The surface this binder covers is mostly helical, with a short stretch of loop, and mixes methionines and other nonpolar side chains with charged ones. It belongs to a Sphingobacteriaceae protein annotated as a viral A-type inclusion protein, and the binder is a nanobody of 113 residues. All structures and binding effects described here are computed predictions, not measurements.

Target sequence: MKKIFYLLSASTILLGSCQQQATKEAVKHQQLAEEAIMVHDEIMPQIAHFDKTTVKIDSILENLGQVLIKDPKADTATIRIDLITLKSNLEAATENMMTWMKEYNPDSTAVTYQEAEIQKIKAMKKQFEDVSLESNKKLGKL

Starting nanobody: QVQLVESGGGLVQPGRSLRLSCAASGYDITYAPMAWYRQAPGKQRELVASIATERYIEYADSVKGRFTISRDNGKNTVYLQMNSLKPEDTAVYYCNVGVKNYWGQGTQVTVSS

Backbone model:
């Protein structure tokens, strides 16, 4: 499954082993770049959602008295800390992706570069998932 | 197949305005980072403006306050409003999908008296 996918050779000369290896390397960096971009595309809708969540958090923080009206036993000091922390985490995840987009070079032919960038974008996907879970947990109580 | 088609370029006098459009087909730009680049003769292509979301918009220092990037997702189109044009803005302007190798063919903007 892992090794076979790629460019098949049509011509077979003894020198073809070196040319086949160079061709596989050239194709590999393109496939890795495509994978990195696919992960990026999965994350991008979440940035729009995080922007909206930040606006909602700001609204709640400006009107914590409304939380007490609905639930007079609410711990607004804890709610404030939790929402400030959540907002910071939403913004950090988004900024990490913005930085990655500025710095990423999809045209790099270096396989090791593309492999490293895939690991970065996958780590950001996990970061976005974790922040989404935190958001559901902290905002779902309100 | 992804296509980006720029339009709205032309010859204008300094101080005038132009609005560039980039119509995308074969790709939904709603959540895509979109950008305008420009390339003057003999120079490298440079970023002019980018939009990832309504909250994350960037401009080159040379165009801040004069140019505005925007998008209409219903038309799958990104725009560049260019006000107070200067001769230094003369270039071919290209639309680009962020981290991808999707580029338009470009539209010429010439600012000359």
């Amino acid at each position: 499954m892992k090794k076979i996918f790629y460019l098949l050779s049509a011509s077979t000369i003894l020198l073809g082993s070196c040319q086949q290896q160079a061709t596989k390397e050239a194709v590999k960096h393109q496939q890795l770049a495509e994978e990195a971009i696919m992960v990026h595309d999965e994350i991008m809708p979440q940035i729009a959602h995080f922007d909206k969540t930040t606006v909602k958090i700001d609204s709640i923080l400006e009107n914590l008295g409304q939380v007490l009206i609905k639930d007079p036993k609410a711990d607004t000091a804890t709610i404030r800390i939790d929402l400030i922390t959540l907002k910071s985490n939403l913004e950090a995840a988004t900024e990490n992706m913005m930085t990655w987009m500025k710095e990423y070079n999809p045209d790099s032919t270096a396989v090791t570069y593309q492999e490293a960038e895939i690991q970065k974008i996958k780590a950001m996907k996990k970061q976005f998932e974790d922040v989404s879970l935190e958001s559901n947990k902290k905002l779902g109580k309100l | 197949q992804v296509q980006l088609v720029e339009s709205g370029g032309g010859l204008v006098q300094p101080g005038r305005s132009l609005r560039l459009s980039c119509a995308a087909s074969g790709y939904d730009i709603t959540y895509a980072p979109m950008a305008w680049y420009r390339q003057a003769p003999g120079k490298q292509r440079e970023l002019v403006a980018s939009i990832a979301t309504e909250r994350y918009i960037e401009y080159a220092d040379s165009v801040k306050g004069r140019f505005t990037i925007s998008r209409d997702n219903g038309k799958n189109t990104v725009y560049l409003q260019m006000n107070s044009l200067k001769p230094e803005d003369t270039a071919v302007y290209y639309c680009n999908v962020g981290v991808k190798n999707y580029w338009g063919q470009g539209t010429q903007v010439t600012v000359s008296s």

Residues are numbered sequentially along each chain, not by an antibody scheme. At the start, all three binding loops reach the target: CDR1 through Y31 and P33, CDR2 through A52, T53, R55, Y56 and E58, and CDR3 through V99, K100 and N101. Each mutant is made from, and compared with, the best design so far.

Weaker or stronger, as predicted: the binder with Y56T?

Result: Weaker. In CDR2, Y56 lies against target T94 and M98, and with threonine there the binder cannot be placed reliably. The short side chain probably cannot cover the surface that the ring does.

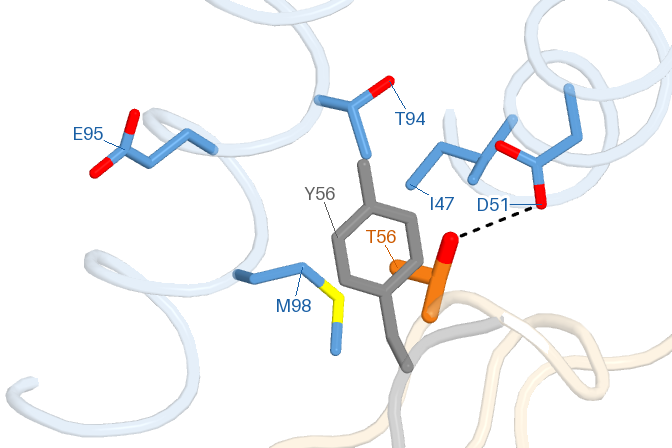
Y56T, with the old side chain in gray, the new one in orange, and target I47, D51, T94, E95 and M98 in blue. Dashes in these pictures mark polar contacts in a single prediction; the text follows the consensus of the predictions, so the two can differ.

Is the binder predicted to bind the target better with A52W?

Result: No, about the same. A52 in CDR2 touches only target M98, while tryptophan also reaches M44, I47 and T94. Binder R55 gains target T54, but binder P33 and V99 lose target H40 and I37, respectively. The bulky ring may shift the binder enough to cancel its gains, and alanine stays.

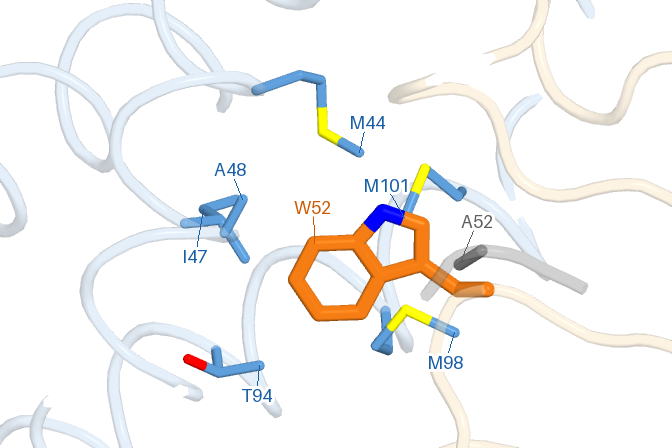
A52W among target M44, I47, A48, T94, M98 and M101.

Which better describes the modelled V99T mutant: a stronger binder than the best design so far, or a weaker one?

Result: A weaker one. V99 in CDR3 nestles among target I37, H40, M101 and Y104, whereas the mutant has no dependable pose. Threonine has nearly the shape of valine, which suggests that the cost comes from putting a hydroxyl in largely nonpolar surroundings.

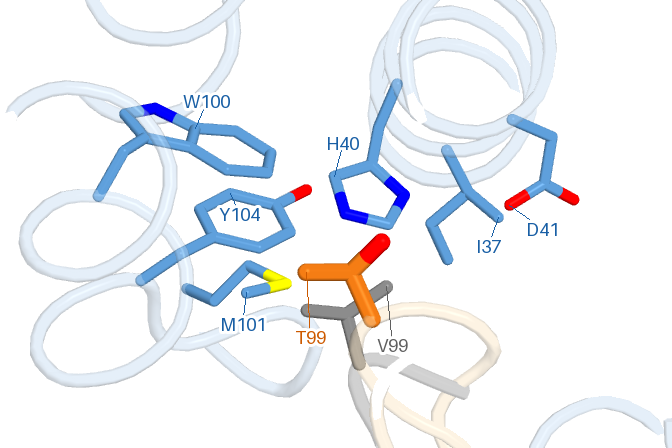
V99T beside target I37, H40, D41, W100, M101 and Y104.

Is E58F expected to strengthen, weaken or preserve binding?

Result: Weaken, by this estimate. E58 in CDR2 forms a salt bridge with target K102. The mutant's placement is uncertain, but phenylalanine has no charge to offer the lysine, a likely reason for the decline.

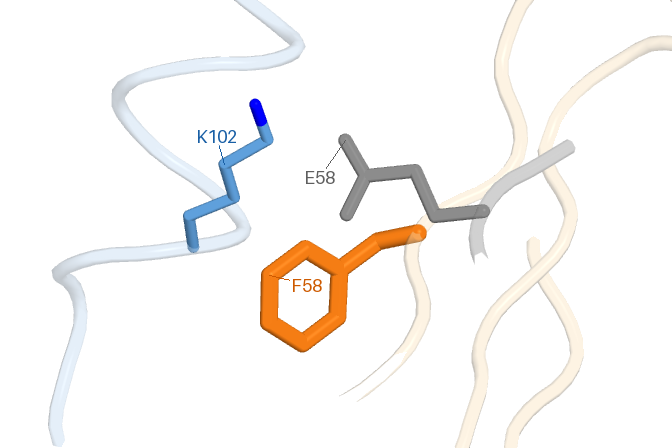
E58F next to target K102.

Weaker or stronger in the model: the binder with Y56L?

Result: Weaker. No clear arrangement replaces the tyrosine's packing against target T94 and M98. Since leucine and threonine both fall short, nonpolar character alone seems insufficient here, and the tyrosine's shape or reach may matter.

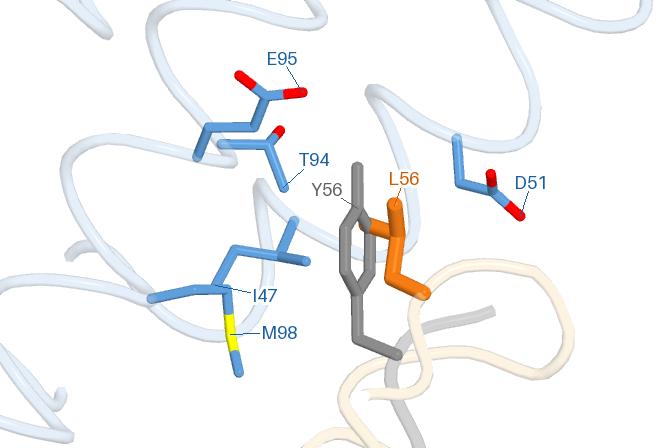
Y56L with target I47, D51, T94, E95 and M98.

Does V99S give better predicted binding?

Result: No, far worse. The model cannot settle how this mutant sits. Serine is both smaller and more polar than the valine that meets target I37, H40, M101 and Y104, which may explain why it costs more than threonine.

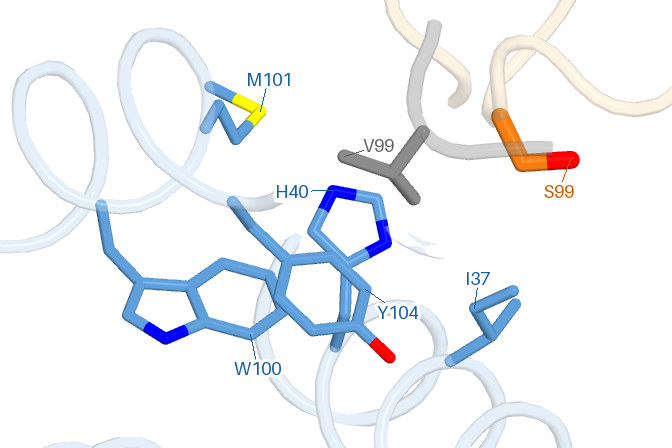
V99S laid onto the earlier design's pose, near target I37, H40, W100, M101 and Y104.

Is the Y31F mutant predicted to be a stronger binder than the best design so far, or a weaker one?

Result: A weaker one. Y31 in CDR1 rests on target P45 and A48, and removing just its hydroxyl leaves the pose in doubt. That hydroxyl has no identified hydrogen bond to the target, so the contacts do not explain the loss.

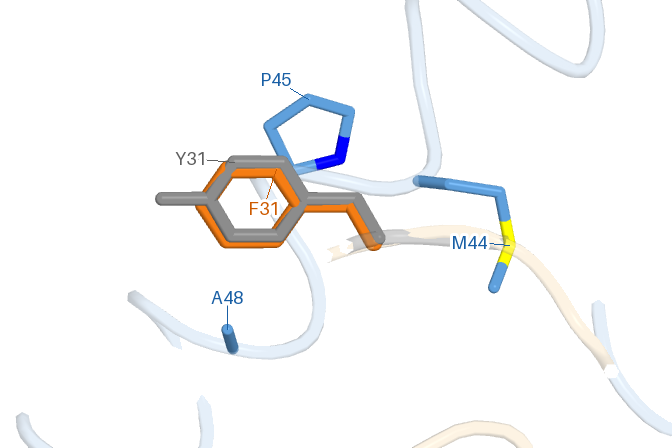
Y31F overlaid on the earlier design's pose, with target M44, P45 and A48.

By the computed estimate, does N101S strengthen, weaken or preserve binding?

Result: It weakens it. Binder N101, in CDR3, hydrogen bonds to D107 in the target's loop. Serine may be too short to do the same, though the mutant gives no trustworthy structure in which to check.

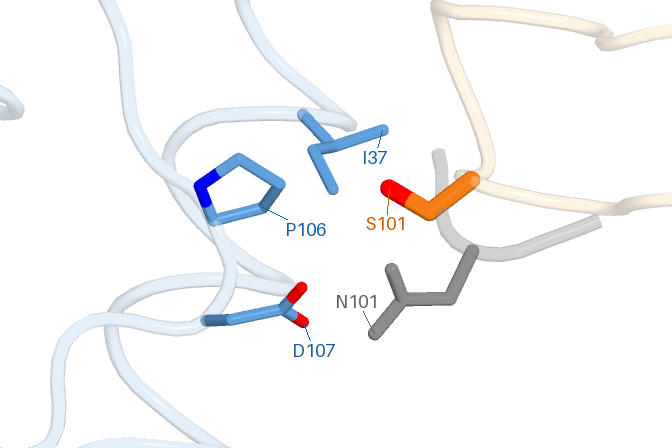
N101S laid onto the earlier design's pose, near target I37, P106 and D107.

Weaker or stronger, by prediction: the binder with A52S?

Result: Far weaker. The alanine's methyl group touches target M98, and with serine no convincing complex emerges. As the much larger tryptophan is tolerated, polarity is a likelier cause than size.

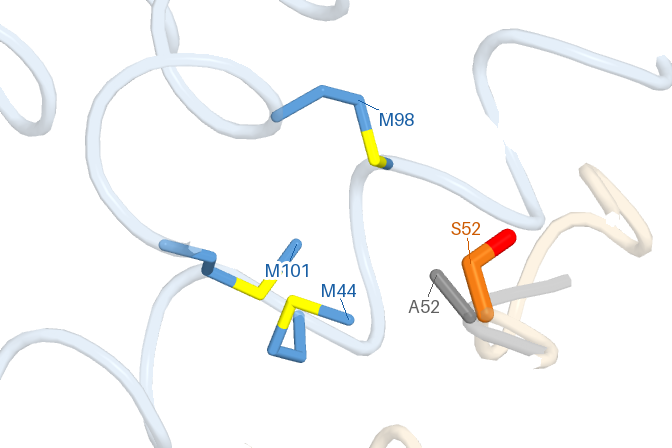
A52S overlaid on the earlier design's pose, with target M44, M98 and M101.

Is the binder expected to bind better with A52D?

Result: No, far worse. A charge replaces the methyl group beside target M98, and again the binder finds no reliable position. Aspartate is costly to strip of water, and the nearby target methionines probably offer little in return.

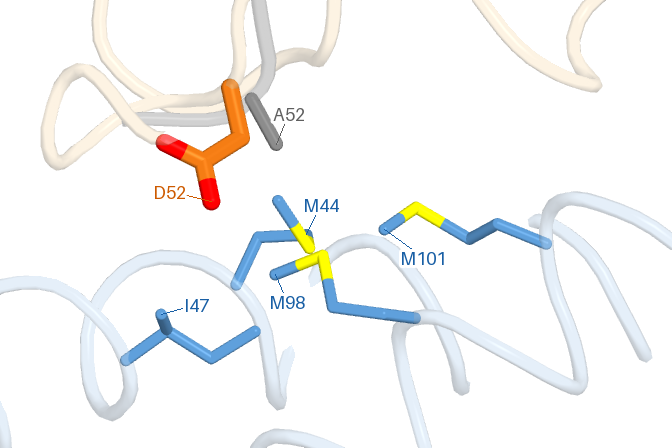
A52D laid onto the earlier design's pose, among target M44, I47, M98 and M101.

Which better describes the modelled V99A mutant: a stronger binder or a weaker one?

Result: A weaker one. Alanine is nonpolar but lacks the branches that valine sets against target I37, H40, M101 and Y104, and its own contacts are uncertain. Together with threonine and serine, it suggests that this site needs both bulk and nonpolar character.

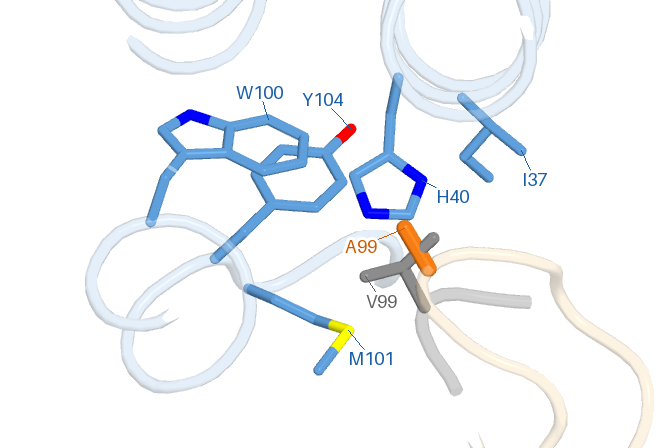
V99A beside target I37, H40, W100, M101 and Y104.

Is A52L predicted to strengthen, weaken or preserve binding?

Result: Strengthen, and by a large margin. Leucine keeps the alanine's contact with target M98 and adds M44, I47 and M101, while binder R55 gains target T54. It appears to fill this methionine-rich patch without the losses elsewhere seen with tryptophan. A52L is carried forward, replacing the start as the best design so far.

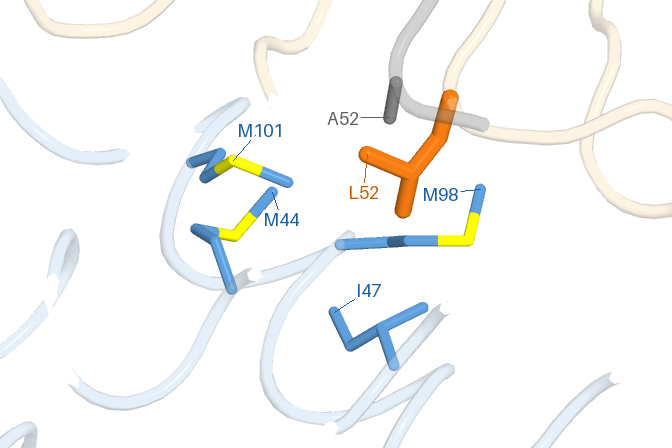
A52L among target M44, I47, M98 and M101.

Weaker or stronger, as computed: the binder with L52V?

Result: Stronger. Valine retains target M98 and M101 but gives up M44 and I47, so the contacts alone do not account for the gain. One possibility is that its compact, less flexible side chain fits with less strain while still burying more surface than alanine. V52 is kept.

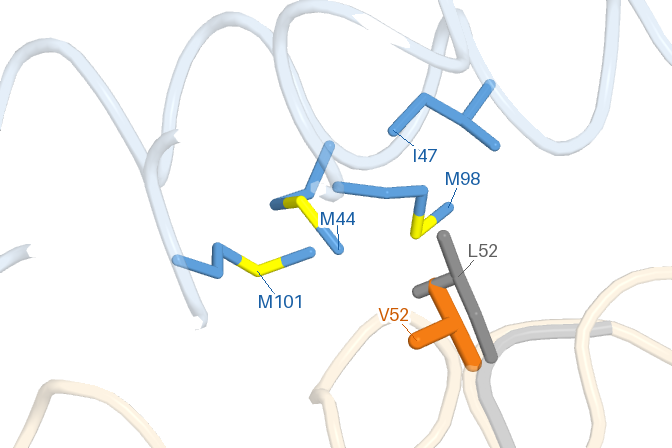
L52V with target M44, I47, M98 and M101.

Does the modelled binder bind better with Y56F?

Result: No, worse. In the best design so far, Y56 touches target D51 as well as T94 and M98. Phenylalanine keeps T94 and M98 but loses D51, and the salt bridge from binder R55 to target E91 disappears. The hydroxyl may help position CDR2 against these acidic residues, and tyrosine stays.

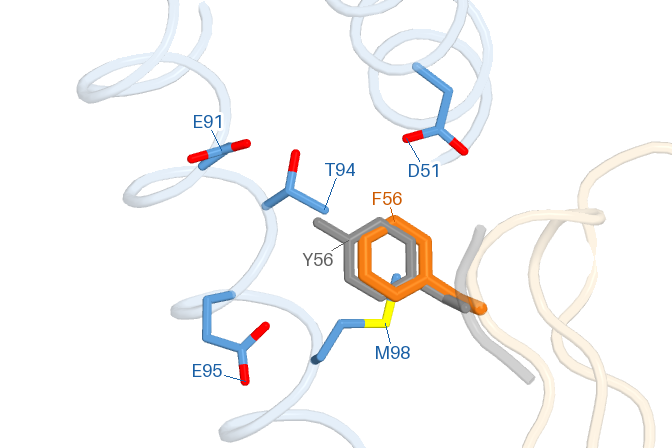
Y56F near target D51, E91, T94, E95 and M98.

Is the P33Y mutant expected to be a stronger binder than the best design so far, or a weaker one?

Result: A stronger binder. P33 in CDR1 contacts target H40 and M101, whereas tyrosine contacts only M101. Meanwhile, binder V52 trades target M101 for M44. Aromatic rings often pair well with methionine, so the gain may reflect a better fit, though the contacts do not establish this. P33Y is carried forward alongside V52.

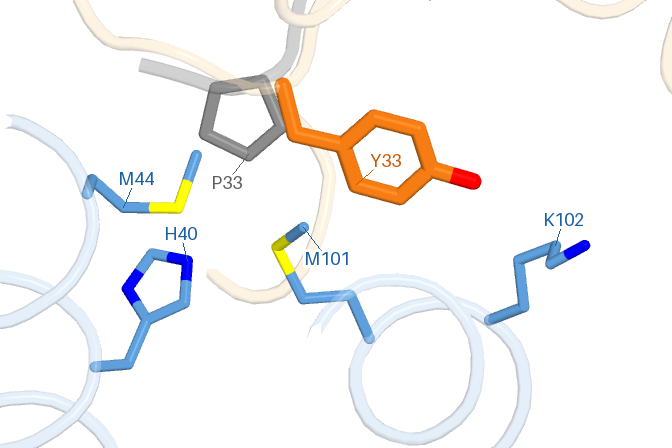
P33Y beside target H40, M44, M101 and K102.

What is the computed estimate for T53V: does it strengthen, weaken or preserve binding?

Result: It weakens it. T53 in CDR2 lies against target D51 and hydrogen bonds to it, while valine, lacking the hydroxyl, touches target A48 instead. Binder Y56 gains target I47 and binder N101 gains target P106, but binder V52 loses target M44 and binder R55 loses its salt bridge to target E91. The lost polar pairings probably outweigh the new packing, and threonine stays.

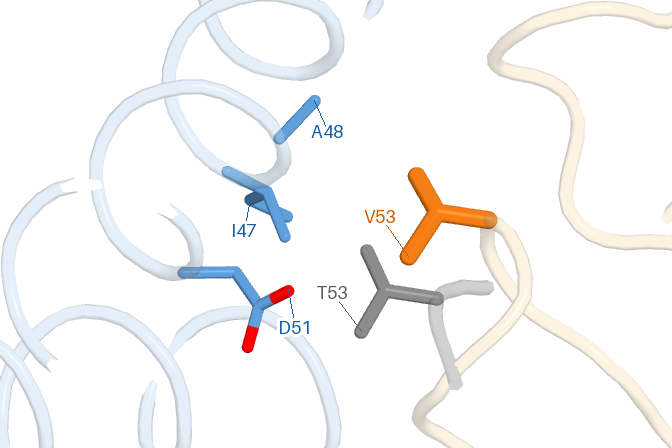
T53V with target I47, A48 and D51.

The best design overall carries P33Y and A52V, the latter reached by way of leucine. It is predicted to bind far better than the start, with a confidently modelled interface.

Final nanobody: QVQLVESGGGLVQPGRSLRLSCAASGYDITYAYMAWYRQAPGKQRELVASIVTERYIEYADSVKGRFTISRDNGKNTVYLQMNSLKPEDTAVYYCNVGVKNYWGQGTQVTVSS

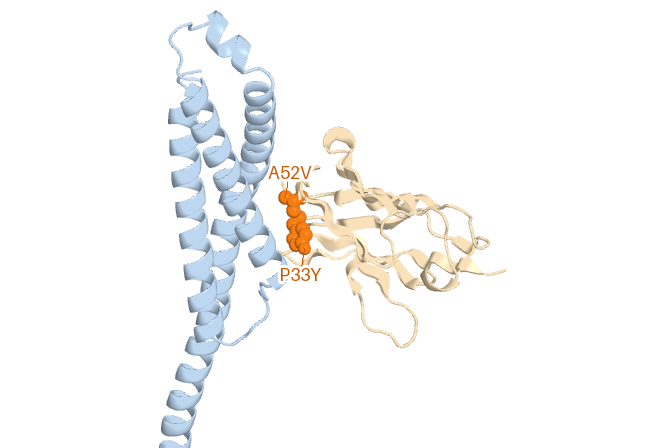
The whole final complex, with the target in pale blue, the binder in pale orange, and the substituted side chains Y33 and V52 as orange spheres.

The predictions favor a binder that covers this target's methionines with well-fitted side chains. Binder position 52 does best with a medium-sized nonpolar residue, valine ahead of leucine, facing target M44, I47 and M98. Tyrosine is favored over proline at binder position 33, against target M101, and over phenylalanine at positions 31 and 56. Binder position 99 favors valine, which in the final model meets target H40, W100, M101 and Y104.

Around this packing, the predictions favor keeping the polar partners: binder T53 with target D51, and binder E58 with target K102. Binder R55 also forms salt bridges with target D51 and E91, as does binder K100 with target D41, although neither is tested by substitution. Binder N101 is preferred to serine in the starting design, but its hydrogen bond is absent from the final model.

The changes to avoid, by these predictions, are serine or aspartate at binder position 52, smaller or more polar residues at 99, replacing the tyrosines at 31 and 56, and nonpolar substitutes at 53 and 58. Extra contacts alone are a poor guide: tryptophan at 52 touches more of the target than alanine, yet brings no predicted gain.